# Designing a minibinder against ribulose-phosphate 3-epimerase

The target is ribulose-phosphate 3-epimerase from the TACK group, possibly a single domain of it.

Target sequence: MRVKIAASILSADYGHLASEVEAAEEAGADMIHFDVMDGRFVPNITFGHGVVDALRKVCSLPFHVHLMVADPERQVKNFVSAGADVLVFHLEASKKPSSTVRLIKRLGADAGVSLNPSTDLKRARGVLGEIDDLLLMTVRPGSAGQKLIPSVLAKVRDARKAILSCGSGASITVDGGINPETAPLAVEAGASTLVAGSAIFSRGSVKRAMRDLRRSISRINRTW

Starting binder sequence: MTKKELTELYAKRFADHIRSNPTQEATDEFDREVQAAVDRGEVDDNGFLRAFMALMADVLFAQ

Predicted structure:
Amino acid sequence: MRVKIAASILSADYGHLASEVEAAEEAGADMIHFDVMDGRFVPNITFGHGVVDALRKVCSLPFHVHLMVADPERQVKNFVSAGADVLVFHLEASKKPSSTVRLIKRLGADAGVSLNPSTDLKRARGVLGEIDDLLLMTVRPGSAGQKLIPSVLAKVRDARKAILSCGSGASITVDGGINPETAPLAVEAGASTLVAGSAIFSRGSVKRAMRDLRRSISRINRTW
Amino acid sequence: MTKKELTELYAKRFADHIRSNPTQEATDEFDREVQAAVDRGEVDDNGFLRAFMALMADVLFAQ
């Protein structure tokens, strides 16, 4: 199965988002990734469902929306209606994760849960059979350009074992510190989707950056 | 000790730590220790990751 690359607009030029997502699509990105931050779950504020709606009109790629917000249940309908294809919420932010997963799926989107680096994988055990995506933050959420936290690669390995053991079809997404040097390590650990921001948008050429990232993982045989 | 040697030592210590089935709190502390050594220029961050994953690959993919 081919590893997917999701281009995170967190590191894109916010004055030219339409052209940035078009460049990522032309360069062969598999998804566009949206890091939604509310200033409460994380200190930073980014953008809301209005940006998702606007970009839905100019891009045909799947939209992978990552809610770093307090009380994510209140935002599900807004983001699915705006055009999210995969809606991911932080387990740490939800009091009702199973019902939130079911709501997302009932509204017609794929559902995911995300974990901060310090959140034990065991906390996701109850939802592994229901989710379509498990997103493991490889950096602390809240800002772009951070370096990958090494211990999360071991959590990726453990997540792959847990997903295989329960017969789940969930993908494993890593988000944070992904570049041509770290991407192969994440894939070898068991990641099936790589979220990359600055490695795609901050290298001068989106086309060349995507090529370099794709080449870094092209020789990896997944044994999961 | 050279930067390369210290990087490999940290990678070995970290791989051993992960293998010991540690608490999340102990792992978080060790992640911070590695980051601090990287920030001081004593450890090469990408060299550490490659060495750590190579050591873990003997366990991860030996099955």

All structures and binding outcomes here are computed predictions, not measurements.

## Variant 1

Problem: The reference, meaning the best design so far, is initially the starting binder. Its Thr27, in helix 2, grazes target Ser151. Could tyrosine in place of Thr27 give a tighter predicted hold?

Solution: No, a much looser predicted hold. No reliable pose emerges, perhaps because the ring needs more room than this spot offers. The reference stays.

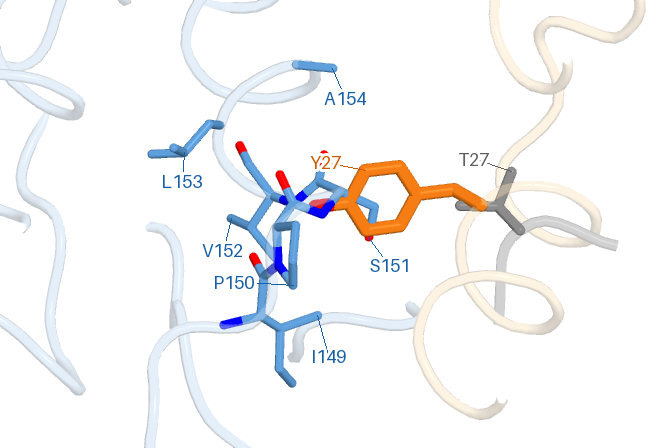
Tyrosine (orange) in place of Thr27 (gray), overlaid on the reference pose near target residues Ile149 to Ala154 (blue). The close-ups each come from a single predicted structure, whose polar contacts are dashed; the text follows the consensus of the predictions, so the two can differ.

## Variant 2

Problem: Binder Gln35 (helix 2) brushes target Lys147, and binder Met56 (helix 3) brushes target Arg157. What are valine in place of Gln35 and phenylalanine in place of Met56 likely to do to binding?

Solution: Likely nothing. Val35 finds no lasting partner, while Phe56 packs against Arg157. Binder Asp31 gains packing with target Ser151, but binder Phe52 loses it with target Pro150, so the changes may cancel. Neither replacement is kept.

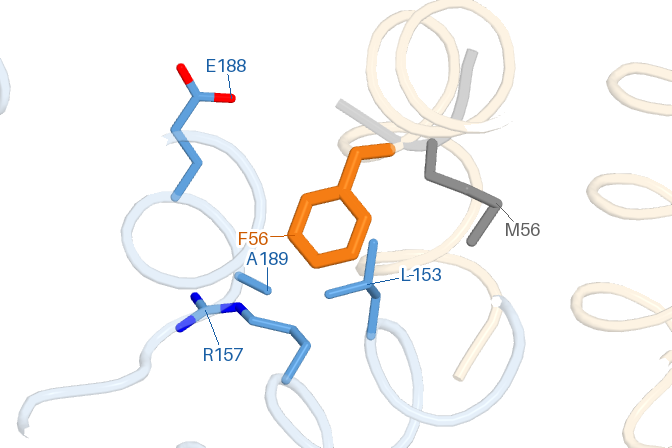
Phenylalanine in place of Met56, with target Leu153, Arg157, Glu188 and Ala189.

## Variant 3

Problem: Binder Asp28, in helix 2, rests against target Ser118 and hydrogen-bonds to it, while Gln35 skims target Lys147. Do leucine in place of Asp28 and aspartate in place of Gln35 represent a predicted improvement?

Solution: No, a large predicted regression, with no trustworthy pose. Leucine may be too bulky and greasy beside the serine, but either replacement could be responsible. Both are dropped.

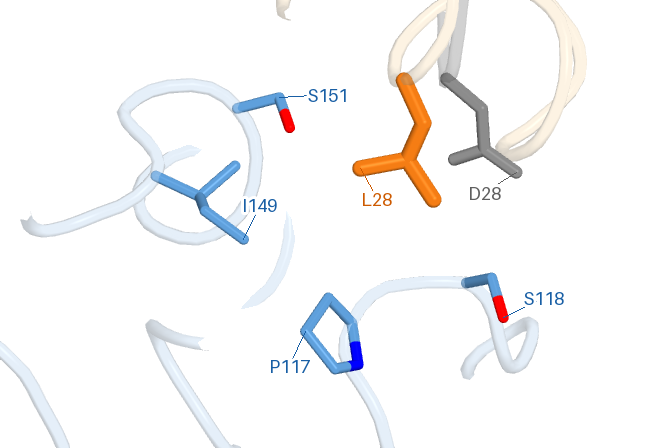
Leucine in place of Asp28, with target Pro117, Ser118, Ile149 and Ser151.

## Variant 4

Problem: Binder Thr27 lightly touches target Ser151, and binder Leu49, in helix 3, lies against target Leu148 and Pro150. Can I order serine in place of Thr27 and threonine in place of Leu49 without expecting to lose binding?

Solution: No, binding likely drops sharply, and the pose becomes uncertain. Shrinking the leucine plausibly weakens a hydrophobic contact, although the serine may contribute too. The reference stays.

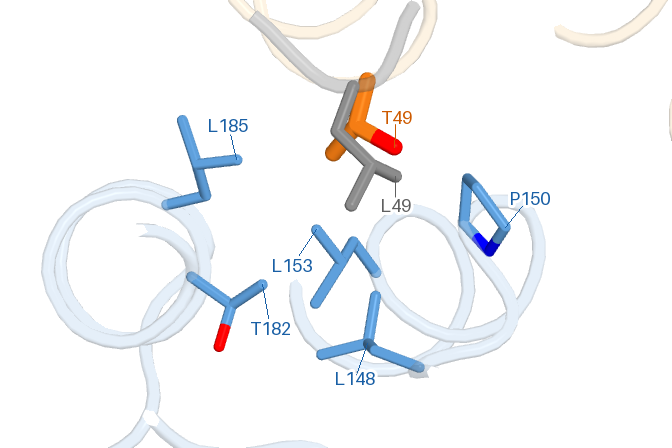
Threonine in place of Leu49, with target Leu148, Pro150, Leu153, Thr182 and Leu185.

## Variant 5

Problem: Binder Asp31, in helix 2, packs against target Ile149 and hydrogen-bonds to the backbone and side chain of target Ser151. Could threonine in place of Asp31 tighten the modelled hold?

Solution: No, the modelled hold is far looser, with no dependable pose. Threonine probably cannot reproduce the carboxylate's hydrogen bonds. Asp31 stays.

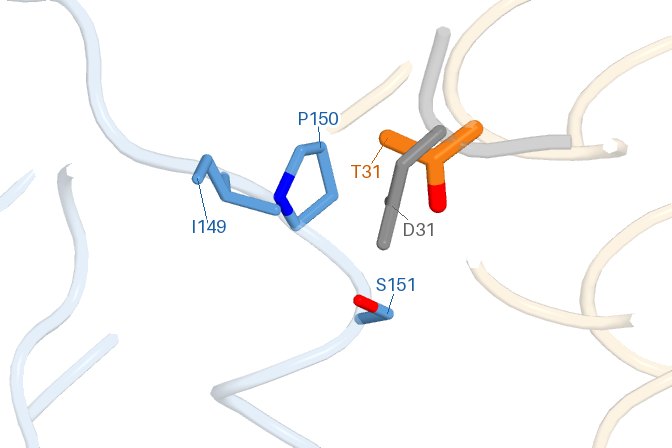
Threonine in place of Asp31, with target Ile149, Pro150 and Ser151.

## Variant 6

Problem: Binder Asp28 packs against and hydrogen-bonds to target Ser118. What is threonine in place of Asp28 likely to do to binding?

Solution: Likely enhance it greatly. Thr28 only grazes Ser118, but binder Ile18 now meets target Ala154, and binder Gln24 reaches target Thr119 and Asp120. A small, neutral side chain may let the neighbouring surfaces settle together, outweighing the lost hydrogen bond. This variant becomes the reference.

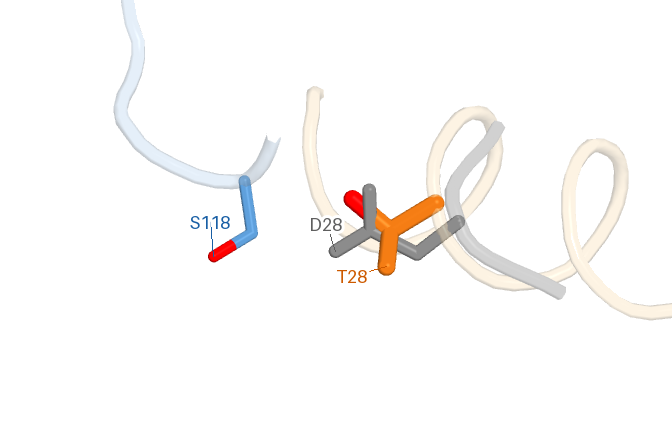
Threonine in place of Asp28, with target Ser118.

## Variant 7

Problem: Binder Asn21 sits in a loop and has no persistent target contact. Does lysine in place of Asn21 represent a predicted improvement?

Solution: No; predicted binding is neither better nor worse. Lysine also finds no lasting partner, so its charge presumably matters little here. Asn21 stays.

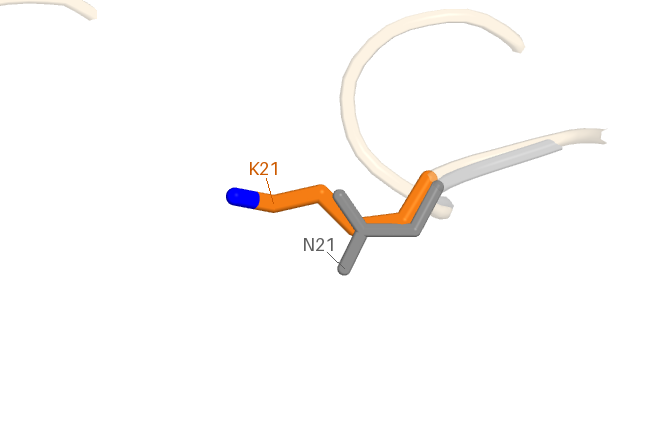
Lysine in place of Asn21, with no target residue near enough to draw.

## Variant 8

Problem: Binder Ile18, in helix 1, rests on target Ala154. Can I order histidine in place of Ile18 without expecting to lose binding?

Solution: Yes, predicted binding holds steady. His18 packs against both Ala154 and target Ser151, suggesting that this spot tolerates a polar ring without rewarding it. The reference keeps Ile18.

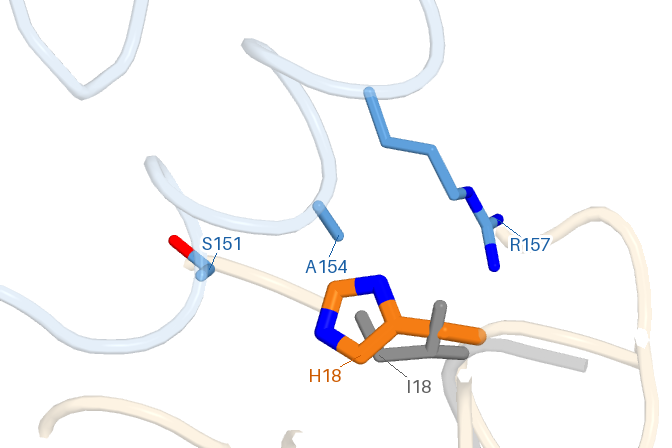
Histidine in place of Ile18, with target Ser151, Ala154 and Arg157.

## Variant 9

Problem: Binder Met53, in helix 3, nestles against target Leu153, Leu185 and Ala189. Could leucine in place of Met53 give a tighter predicted hold?

Solution: No, a much looser predicted hold. Leu53 keeps the target leucines but misses Ala189, and binder Asn46 stops packing against target Glu181. The shorter, branched side chain apparently cannot span this hydrophobic patch. Met53 stays.

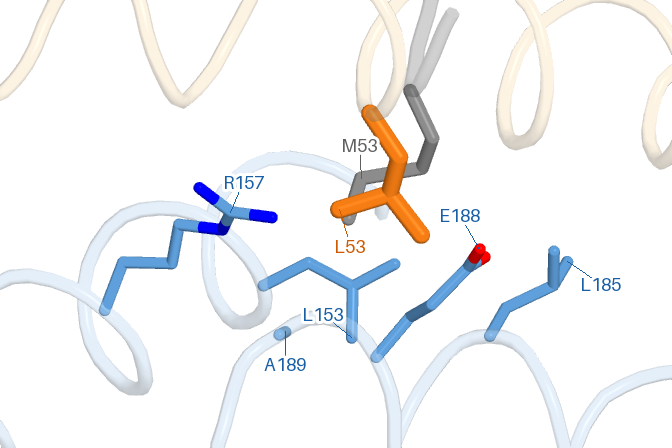
Leucine in place of Met53, with target Leu153, Arg157, Leu185, Glu188 and Ala189.

## Variant 10

Problem: In binder helix 3, Phe52 now just skims target Pro150 and Ala154, and Met56 skims target Arg157. What are histidine in place of Phe52 and leucine in place of Met56 likely to do to binding?

Solution: Likely diminish it severely, and no reliable pose remains. Such light contacts do not explain the loss, and the two effects cannot be separated. Neither replacement is kept.

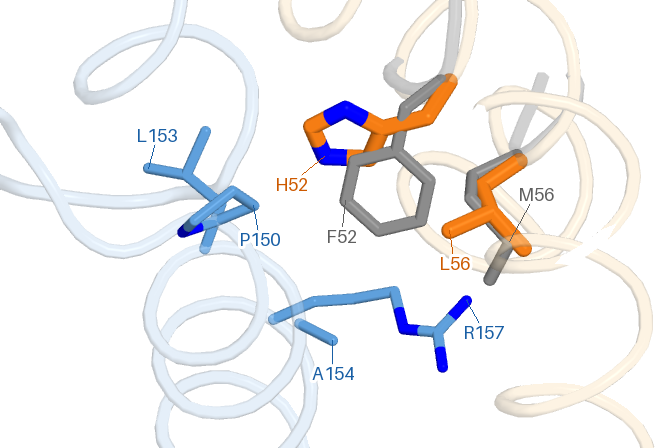
Histidine in place of Phe52 and leucine in place of Met56, overlaid on the reference pose with target Pro150, Leu153, Ala154 and Arg157.

## Variant 11

Problem: Binder Gln24, in helix 2, lies along target Ser118, Thr119 and Asp120. Does methionine in place of Gln24 represent a predicted improvement?

Solution: No, a large predicted regression, leaving the pose unresolved. This target loop is polar and probably suits an amide better than a hydrophobic side chain of similar length. Gln24 stays.

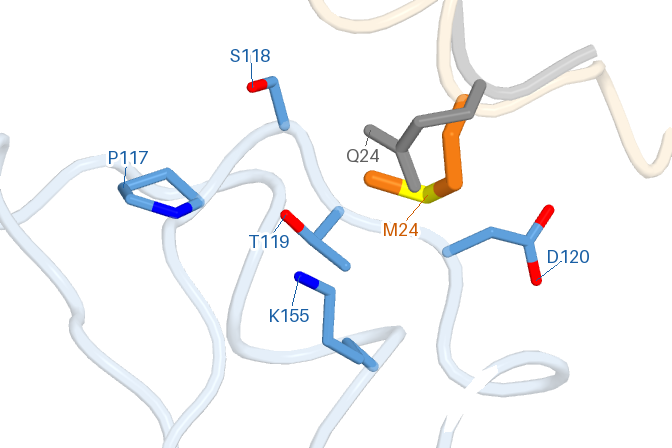
Methionine in place of Gln24, with target Pro117 to Asp120 and Lys155.

## Variant 12

Problem: In the current reference, binder Gln35 has no lasting contact, and binder Asp45, in helix 3, only brushes target Lys147. Can I order glutamate in place of Gln35 and asparagine in place of Asp45 without expecting to lose binding?

Solution: Yes, predicted binding improves greatly. Glu35 forms a salt bridge with target Arg140, while Asn45 still brushes Lys147. Binder Arg50 gains a salt bridge to target Glu181, which loses its hydrogen bond to binder Asn46. Better charge pairing is a plausible cause, though neither replacement can be credited alone. Both enter the reference.

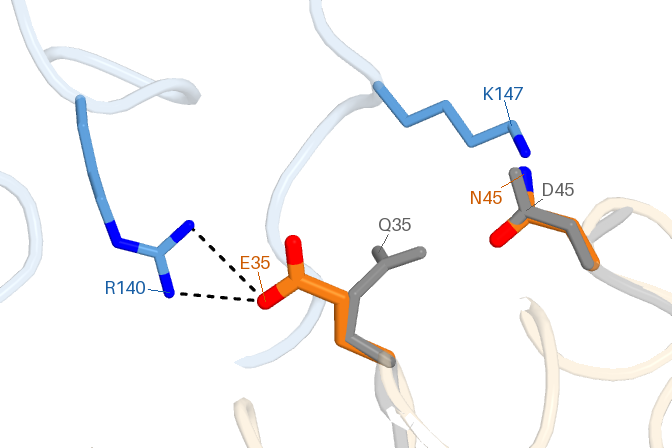
Glutamate in place of Gln35 and asparagine in place of Asp45, with target Arg140 and Lys147.

## Variant 13

Problem: Binder Met53 covers target Leu153, Leu185 and Ala189. Could phenylalanine in place of Met53 tighten the modelled hold?

Solution: No, the modelled hold is far looser. Phe53 packs only against Leu185. As with leucine, being hydrophobic seems insufficient without methionine's slender, flexible shape. Met53 stays.

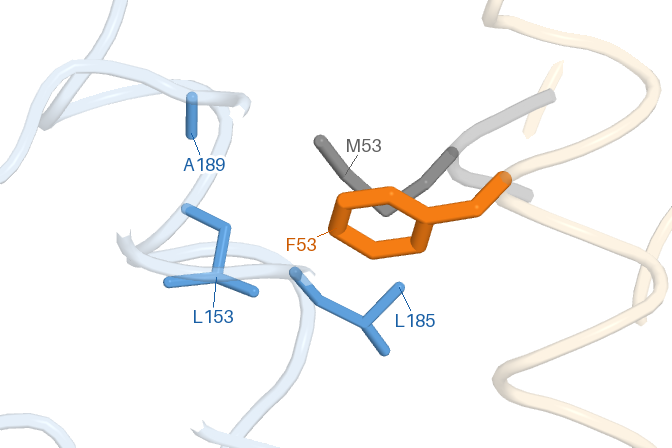
Phenylalanine in place of Met53, with target Leu153, Leu185 and Ala189.

## Variant 14

Problem: Binder Leu60, near the end of helix 3, has no steady partner in the current reference. What is aspartate in place of Leu60 likely to do to binding?

Solution: Likely enhance it. Asp60 packs against target Arg157 and forms a salt bridge with it. Binder Met56 gains packing and a backbone hydrogen bond with that arginine, and binder Arg50 settles against target Leu185. The charge pair may secure this end of the helix. This variant becomes the reference.

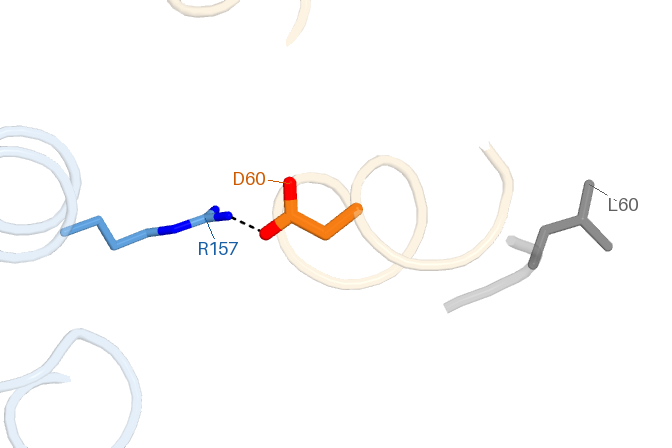
Aspartate in place of Leu60, with target Arg157 and the previous binder overlaid on the new pose.

## Variant 15

Problem: Binder Phe14, in helix 1, presses against target Pro150 and Ser151. Does proline in place of Phe14 represent a predicted improvement?

Solution: No, a large predicted regression, without a credible pose. Proline removes the aromatic surface and probably disrupts the helix too. Phe14 stays.

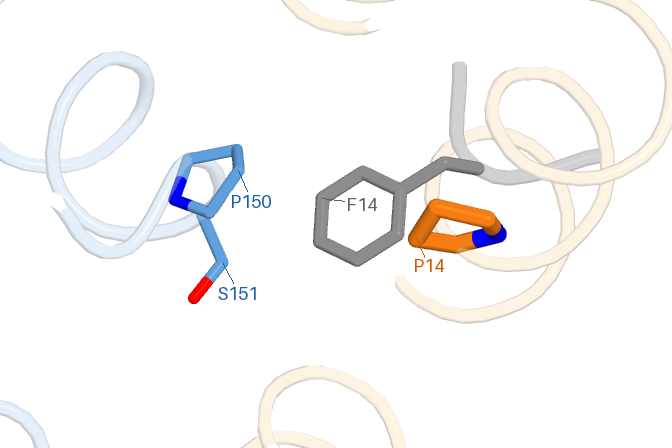
Proline in place of Phe14, with target Pro150 and Ser151.

## Variant 16

Problem: Binder Asp31 packs against target Ile149 and Ser151 and hydrogen-bonds to the latter, while binder Met53 covers target Leu153, Leu185 and Ala189. Can I order methionine in place of Asp31 and glutamine in place of Met53 without expecting to lose binding?

Solution: No, binding likely drops steeply, and the pose is uncertain. Methionine gives up the carboxylate's hydrogen bonds, and glutamine brings a polar group to a hydrophobic patch. Either could explain the loss, and both are dropped.

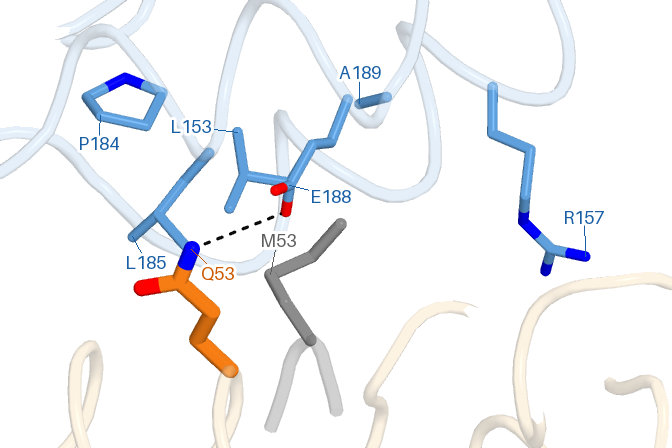
Glutamine in place of Met53, with target Leu153, Arg157, Pro184, Leu185, Glu188 and Ala189.

## Variant 17

Problem: Binder Leu49 sits against target Leu148 and Pro150. Could phenylalanine in place of Leu49 give a tighter predicted hold?

Solution: No, a far looser predicted hold, with no settled pose. The ring may crowd the site. Together with the earlier paired threonine variant, this hints that leucine's size and shape matter. Leu49 stays.

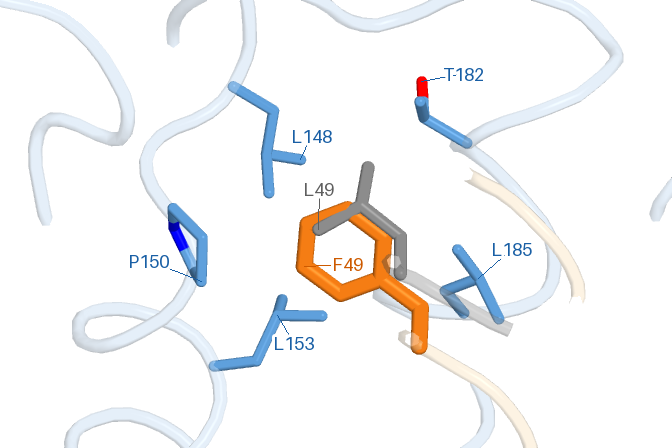
Phenylalanine in place of Leu49, with target Leu148, Pro150, Leu153, Thr182 and Leu185.

## Variant 18

Problem: Binder Phe14 packs against target Pro150 and Ser151. What is tryptophan in place of Phe14 likely to do to binding?

Solution: Likely diminish it greatly. Trp14 keeps Ser151 but loses Pro150, although binder Asn46 regains its hydrogen bond to target Glu181. The larger ring system apparently fits less well against the proline. Phe14 stays.

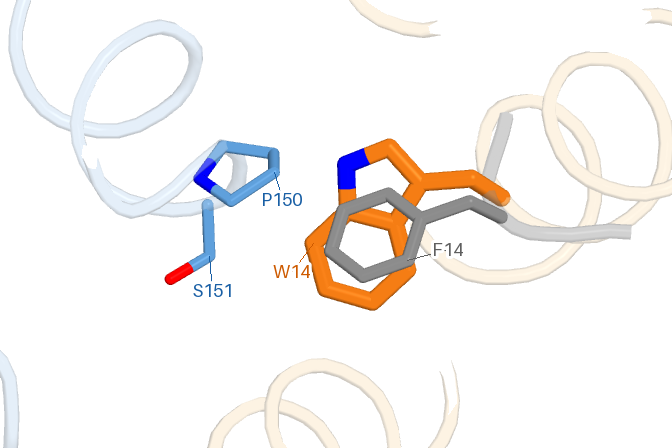
Tryptophan in place of Phe14, with target Pro150 and Ser151.

## The best design

Variant 14 is the best overall, with a confidently modelled interface and far better predicted binding than the start. It carries threonine in place of Asp28, glutamate in place of Gln35, asparagine in place of Asp45 and aspartate in place of Leu60.

Final binder sequence: MTKKELTELYAKRFADHIRSNPTQEATTEFDREVEAAVDRGEVDNNGFLRAFMALMADVDFAQ

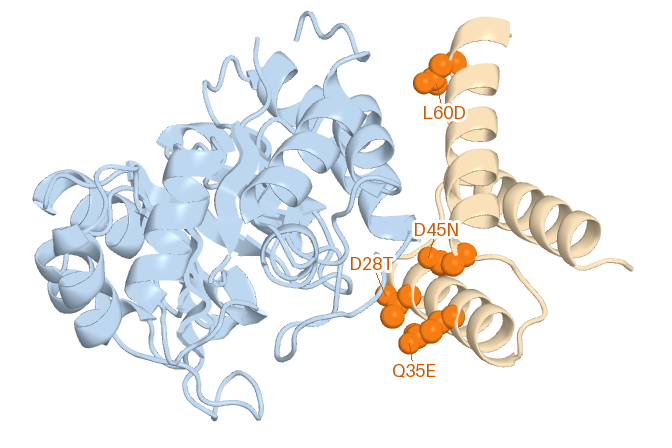
The final complex, with the target pale blue, the binder pale orange and the side chains that differ from the start as orange spheres.

## What this target wants from a binder

The predictions favor a closely fitted hydrophobic centre: binder Phe14, Phe48 and Leu49 around target Pro150, and flexible binder Met53 across target Leu153, Leu185 and Ala189.

Beside it, they favor binder Asp31 hydrogen-bonding to target Ser151, with polar Gln24 and small, neutral Thr28 facing the target's Ser118 loop. At the edges they favor complementary charges: binder Asp60 with target Arg157, binder Arg50 with target Glu181, and binder Glu35 with target Arg140, the last tested only alongside Asn45.

Binder positions 18 and 21 appear tolerant. The predictions argue against larger rings at binder positions 14, 27, 49 and 53, proline at 14, leucine at 53, a hydrophobic side chain at 24, and giving up the carboxylate at 31.